User: What chemical problem does this site on holo-[acyl-carrier-protein] synthase from Candidatus Thorarchaeota pose for a 76-residue minibinder?

The target is: MTDENELNIAIGTDIVEIDRFRNLETESPFYDRVFSARELEYCRGFSNPSPHFATTFAGKEAVLKATNSNCRASLSNIEILRDEDGAPYVILHQDCNRDIHVSLSYSSSHAVAVALAVDQSHSSEVNLIRGLLEETVKQILPRSEVS

The starting binder is: DESSSPIVYVIRVFVSLLEVALERPDDDSVDEMFDEINKIVSSILAKALNGDDPPVEEIKKLEALKSKFSEKFFKQ

In silico complex, binder last:
């Protein structure tokens, strides 16, 4: 409860089996509770939506882990969206006063997410950490959600 | 010249652990190990951002986790 529990930077990771998202019809109430309408629309737009549900879920879990010491986030308050180029970005629907970044990748069987939550006052060293994580995560698995 | 930034070193160790985990992603202990890895990496990065001296004991803990992880997944 003191200042020593408030880190100015935190990392979170999650690894998720894609097969958890194979039977979407039987899990409808779960999907409505976990995913926002925008996340559902994005993932369902693919002919094979399972990897994209998996990376989105892994991203939400990674962000939750990265923000747990500084914010009272929940999966429903965390949105993992994609810009026009397919790059993921995070909207946290509560005031956390943090910059949150996420990198997503997947294989034929698993999705991985790495999240970084940072205090904006450390921008120079933070840029180094973010760049290193993004470059390396993009190279770990054959399909990154960028481009 | 031989000293690497603790930031760069710690991130390289973190990523190597993630790569190993992704080759054996179904092992039951991976989630628990990564909970611990994330805490240690975050603490080291936070101290580096504050300009503190390199946290030798936490770096040693991270290296011990790397050794334990390698032993578990490559020695059965």
């Amino acid at each position: 409860m003191t200042d020593e529990n408030e880190l100015n930077i935190a990392i979170g990771t999650d690894i998720v089996e894609i097969d958890r998202f194979r039977n979407l019809e039987t899990e409808s109430p779960f999907y409505d509770r976990v995913f926002s309408a925008r996340e559902l629309e994005y993932c369902r737009g693919f002919s094979n939506p399972s990897p994209h549900f998996a990376t989105t879920f892994a991203g939400k879990e990674a962000v939750l882990k990265a923000t747990n010491s500084n914010c009272r986030a929940s999966l429903s308050n965390i949105e993992i969206l994609r810009d026009e180029d397919g790059a993921p970005y995070v909207i946290l629907h509560q005031d956390c006063n943090r910059d949150i970044h996420v990198s997503l990748s997947y294989s034929s069987s698993h999705a991985v997410a790495v999240a970084l939550a940072v205090d904006q006052s450390h921008s120079s060293e933070v840029n180094l950490i973010r760049g290193l994580l993004e470059e390396t995560v993009k190279q770990i698995l054959p399909r990154s959600e960028v481009s | 010249d031989e000293s690497s930034s603790p930031i760069v070193y710690v991130i390289r160790v973190f990523v190597s652990l993630l790569e190993v985990a992704l080759e054996r992603p179904d092992d039951d202990s991976v989630d628990e190990m990564f909970d611990e890895i994330n805490k240690i990496v975050s603490s080291i990065l936070a101290k580096a951002l504050n300009g503190d001296d390199p946290p030798v004991e936490e770096i040693k803990k991270l290296e011990a986790l790397k050794s334990k992880f390698s032993e578990k997944f490559f020695k059965q």

Model: The site spreads nonpolar side chains across strands and a helix, among polar groups and charges. A binder has to fit that surface while compensating for the water it displaces from polar atoms. All structures and binding outcomes here come from computation, and none is a measurement.

User: How does the first round go, with p.Leu22His in the binder's first helix?

Model: It ranks far lower than the starting design. Leu22 rests against the target's Ile15, Val112 and Leu141, whereas histidine touches Ile140 and Leu141 and leaves the strand residues. A polar ring probably suits this greasy patch poorly, and a new salt bridge from binder Asp35 to target Lys65 does not rescue it.

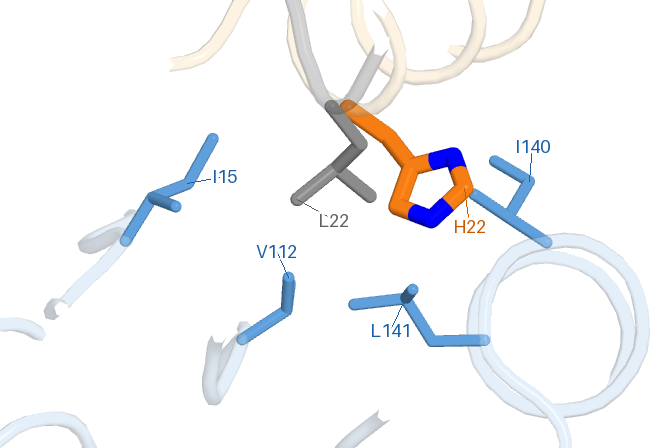
Mutation p.Leu22His, with the old side chain gray, the new one orange, and target Ile15, Val112, Ile140 and Leu141 blue. Only one of the repeated predictions is pictured each time, with dashes for its possible hydrogen bonds; the description keeps to bonds found in a majority of the models.

User: What about p.Ala46Asn, in the second helix?

Model: It scores about level with the start, so alanine stays. Ala46 only grazes target Leu7, Asn8 and Ile9. Asparagine packs more closely and hydrogen-bonds to the backbone of the latter two, but binder Ser42 and Leu49 lose some packing, which may cancel the gain.

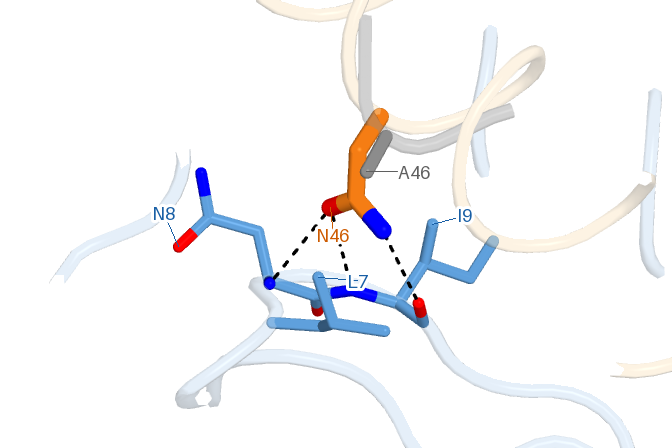
Mutation p.Ala46Asn beside target Leu7, Asn8 and Ile9.

User: And p.Leu49Gln, a turn further along?

Model: By the model, this variant is far less likely to bind. Leu49 lies against target Asn8, Ile9, Glu125 and Val126. With glutamine, no reliable bound arrangement emerges, suggesting that a polar amide cannot replace that packing.

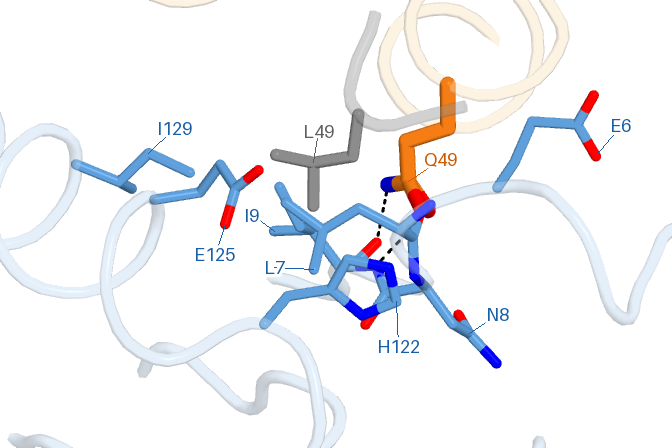
Mutation p.Leu49Gln near target Asn8, Ile9, His122 and Glu125.

User: What does p.Leu22Gly do?

Model: It is predicted to weaken binding severely. Glycine has no side chain to cover target Ile15, Val112 and Leu141, and it may also loosen the helix. The binder cannot be placed with confidence.

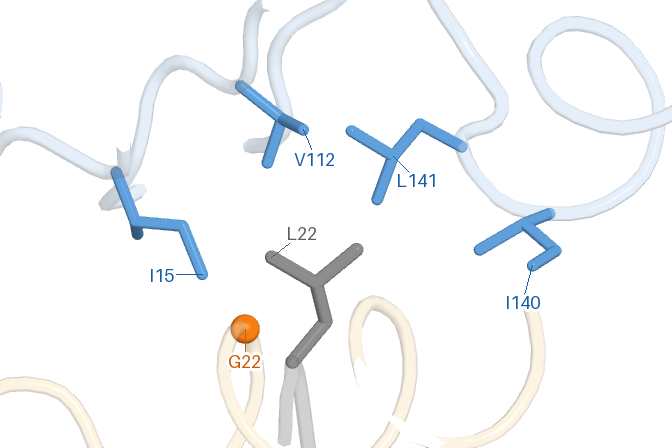
Mutation p.Leu22Gly with target Ile15, Val112, Ile140 and Leu141.

User: How does p.Leu45Glu fare in the second helix?

Model: It scores far below the start. Leu45 spans Ile9 on a target strand and Ile129 on the target helix. Burying a carboxylate between them would probably be costly, though the variant's position is too uncertain to assign contacts.

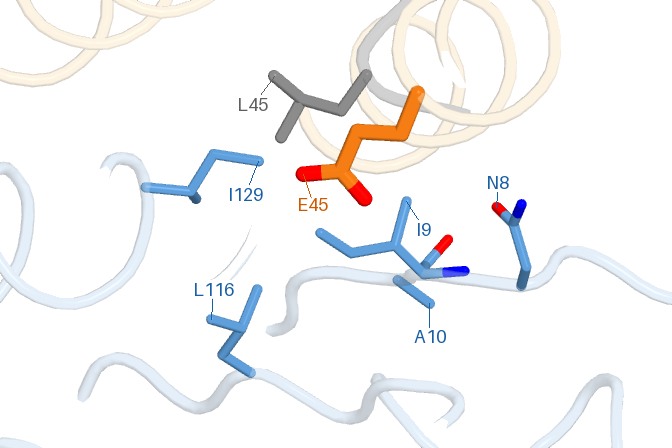
Mutation p.Leu45Glu, overlaid on the earlier design's pose, near target Ile9, Leu116 and Ile129.

User: What happens with p.Phe14Ser in the first helix?

Model: Binding is predicted to be greatly impaired. Phe14 lies across the target's Ile11, Val114 and Leu133. Small, polar serine would presumably leave that surface unfilled, and the prediction settles on no convincing complex.

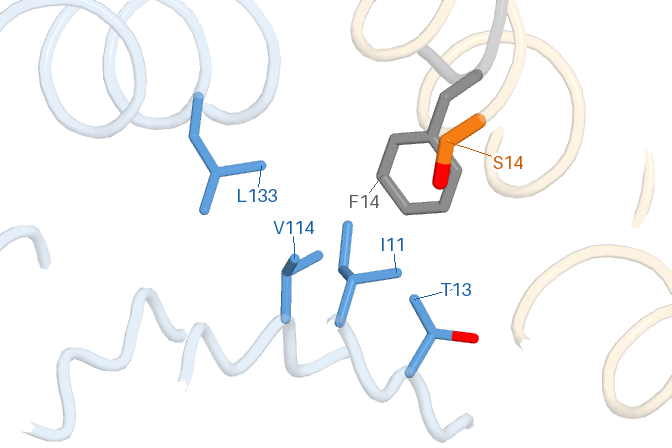
Mutation p.Phe14Ser among target Ile11, Thr13, Val114 and Leu133.

User: And p.Leu22Tyr?

Model: It ranks far lower than the start. Tyrosine keeps target Val112 and Leu141 but trades Ile15 for Ile140, while binder Phe14 and Asn38 lose some strand packing. The larger ring may disturb how both helices sit.

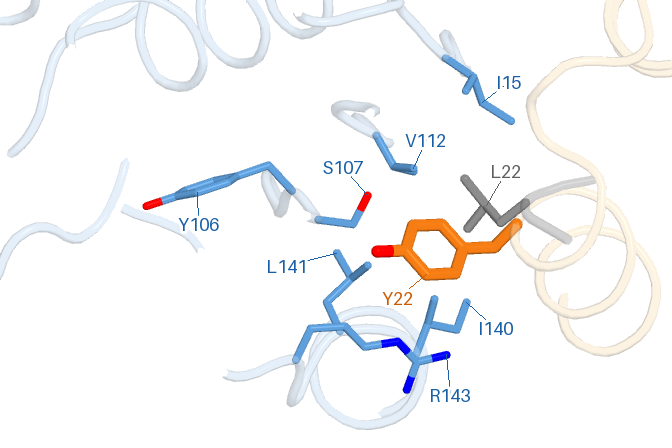
Mutation p.Leu22Tyr beside target Ile15, Val112, Ile140 and Leu141.

User: What comes of p.Leu18Phe, in the first helix?

Model: It scores below the start. Leu18 touches target Val112 and Ile140, and phenylalanine adds Thr13, Ile15 and Val114. However, binder Phe14 loses target Val114, and binder Asn38 and Leu49 also shed contacts. The ring seems to gain its reach at the expense of other side chains.

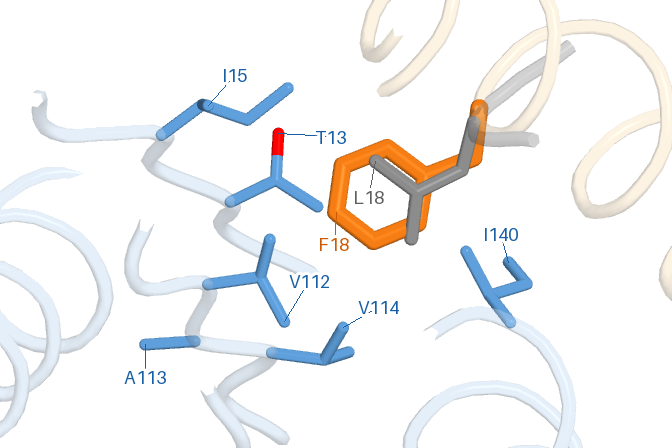
Mutation p.Leu18Phe with target Thr13, Ile15, Val112, Val114 and Ile140.

User: How about p.Pro25Arg, in the loop between those helices?

Model: The model makes it much less likely to bind. Both residues touch target His110, so the local contact does not explain the drop. Binder Asn38 loses its packing against target Ile11 and Gly12, so perhaps proline's rigidity helps position the second helix.

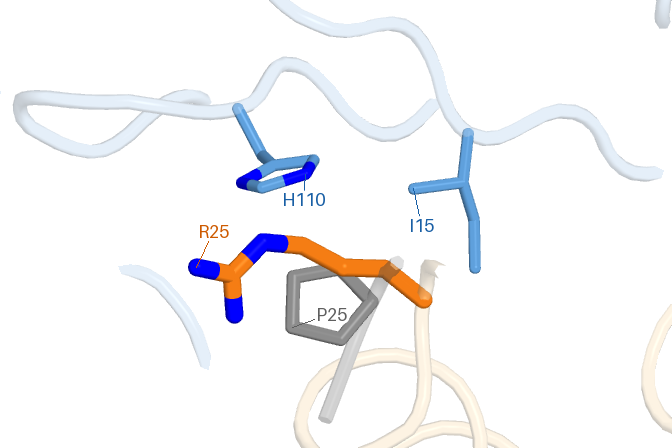
Mutation p.Pro25Arg near target Ile15 and His110.

User: What does p.Phe34Lys do in the second helix?

Model: It ranks far lower, leaving the start as the best design so far. Phe34 leans on target Thr13, while the lysine variant has no dependable placement. A flexible, charged chain is probably a poor substitute for a flat ring against this strand.

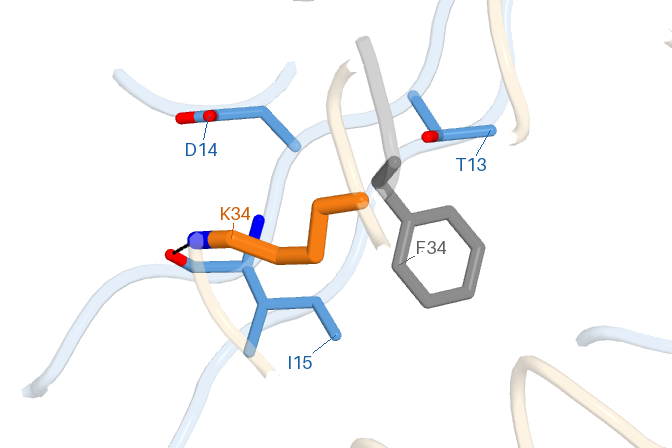
Mutation p.Phe34Lys beside target Thr13, Asp14 and Ile15.

User: And p.Ile11Phe, in the binder's first helix?

Model: This mutation is predicted to improve binding and is carried forward. Isoleucine touches target Ile129, Leu132 and Leu133, and phenylalanine keeps only the leucines. Elsewhere, binder Phe14, Val15 and Leu22 gain target Thr136, Gln139 and His110 respectively, while binder Ile7, Phe14 and Leu49 give up some packing. The benefit may come from a reseating of the whole helix.

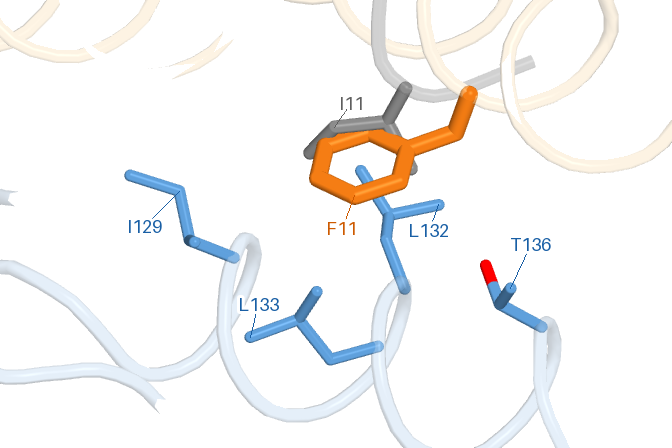
Mutation p.Ile11Phe with target Ile129, Leu132, Leu133 and Thr136.

User: On that background, how does p.Leu22Ile compare?

Model: It scores below the best design so far. Isoleucine retains target Ile15, Ile140 and Leu141 but loses His110 and Val112. Because it matches leucine in size and nonpolar character, branching nearer the backbone is the likely difficulty.

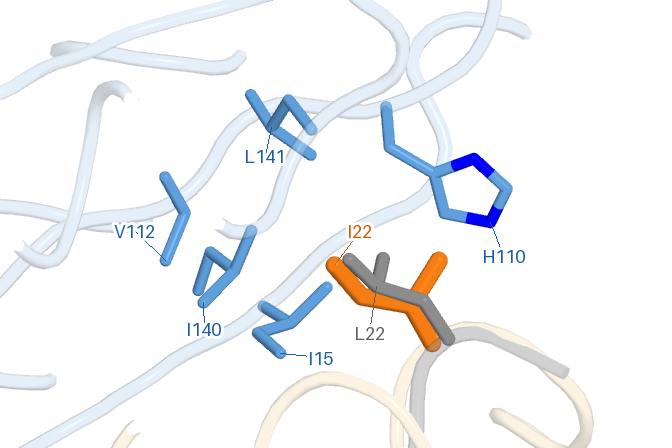
Mutation p.Leu22Ile among target Ile15, His110, Val112, Ile140 and Leu141.

User: What about p.Leu18Tyr?

Model: It is predicted to weaken binding sharply. Here Leu18 touches only target Ile140. Tyrosine adds Thr13, Ile15 and Val112, with hydrogen bonds to Thr13 and the Asp14 backbone. Yet binder Phe34 loses target Thr13 and Ile15, again suggesting that a ring at position 18 competes for occupied surface.

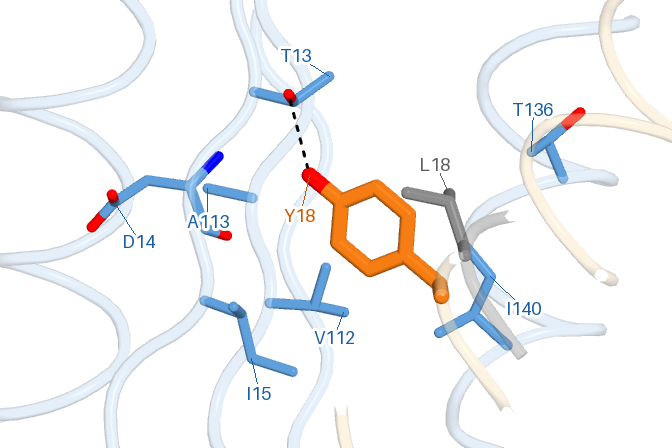
Mutation p.Leu18Tyr near target Thr13, Asp14, Ile15, Val112 and Ile140.

User: How does the round with p.Val15Lys, in the first helix, turn out?

Model: It ranks higher, and Lys15 joins Phe11 in the best design so far. Valine touches target Thr136, Gln139 and Ile140. Lysine gives up Ile140, keeps Thr136 and hydrogen-bonds to Gln139, so its carbon chain and charged tip plausibly suit this partly polar spot. Other gains may contribute: binder Val8 and Phe11 reach target Leu132 and Ile129 respectively, and binder Asp26 hydrogen-bonds to target His110.

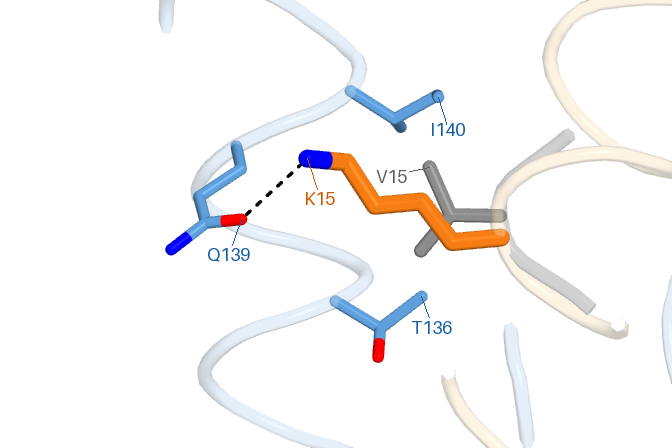
Mutation p.Val15Lys beside target Thr136, Gln139 and Ile140.

User: And p.Leu49Ser?

Model: It scores far below the best design so far. Leu49 now contacts target Ile9, His122 and Glu125. Serine keeps Glu125 and hydrogen-bonds to His122 but loses Ile9, and binder Asp26 loses its hydrogen bond. As with glutamine, polarity seems a poor exchange for nonpolar packing.

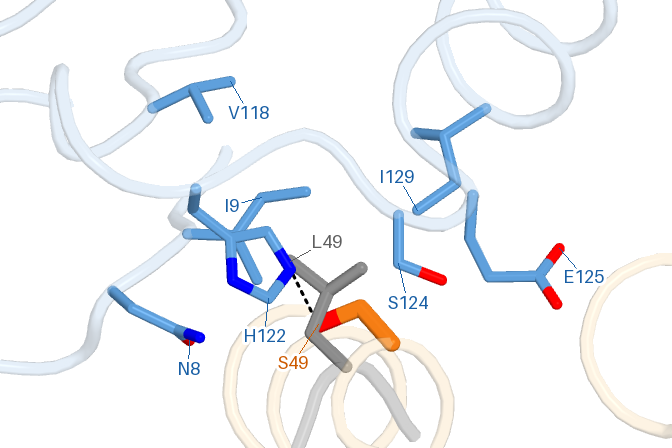
Mutation p.Leu49Ser with target Ile9, His122 and Glu125.

User: What does p.Asp26Glu do in the loop?

Model: The ranking hardly moves, and aspartate stays. Asp26 hydrogen-bonds to target His110 but sits near the target's negatively charged Glu17. Glutamate exchanges that bond for packing against Glu17, leaving the like charges close together.

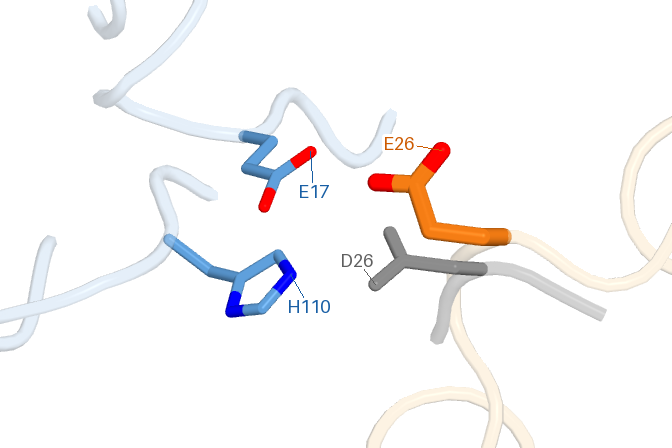
Mutation p.Asp26Glu near target Glu17 and His110.

User: And p.Asp26Tyr?

Model: By the model, it is about as likely to bind, and it is not kept. Tyrosine only brushes target Ile15 and Glu17. It removes both the charge repulsion and the hydrogen bond to target His110, effects that may offset each other amid shifts in nearby packing.

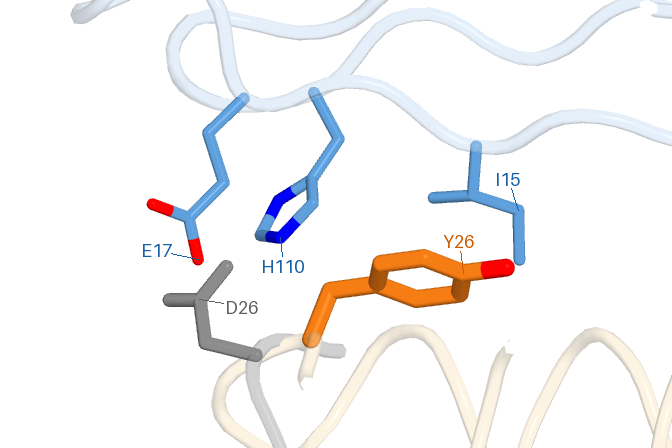
Mutation p.Asp26Tyr beside target Ile15, Glu17 and His110.

User: Where does that leave the design?

Model: The best design overall carries p.Ile11Phe and p.Val15Lys. It ranks far higher than the start, and its interface is predicted with confidence.

Its sequence is: DESSSPIVYVFRVFKSLLEVALERPDDDSVDEMFDEINKIVSSILAKALNGDDPPVEEIKKLEALKSKFSEKFFKQ

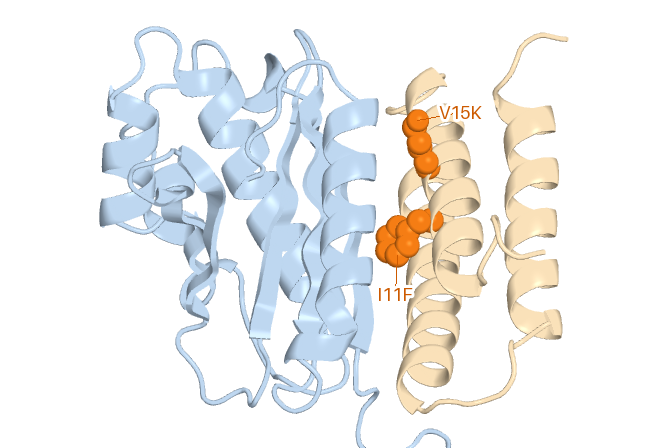
The final complex, with the target pale blue, the binder pale orange and the side chains that differ from the start as orange spheres.

User: What does this target want from a binder?

Model: The predictions favor two helices with a closely fitted nonpolar face. Binder Phe14, Leu18 and Leu22 cover the surface where the target's strands meet its helix, Phe34 lies over target Thr13, and binder Leu45 and Leu49 cover target Ile9. Along the target helix, they prefer an aromatic ring at binder position 11 and a lysine at 15 that reaches target Gln139. Binder Asn38, Ser42 and Asn50 add hydrogen bonds, though no mutation tests their importance.

The predictions also favor keeping Pro25 in the binder's loop, while the changes tried at 26 and 46 make little difference. They argue against the small, polar or charged replacements tried at 14, 22, 34, 45 and 49, against rings at 18 and 22, and even against isoleucine at 22. Extra contacts at one position appear to count for little when established packing is lost around it.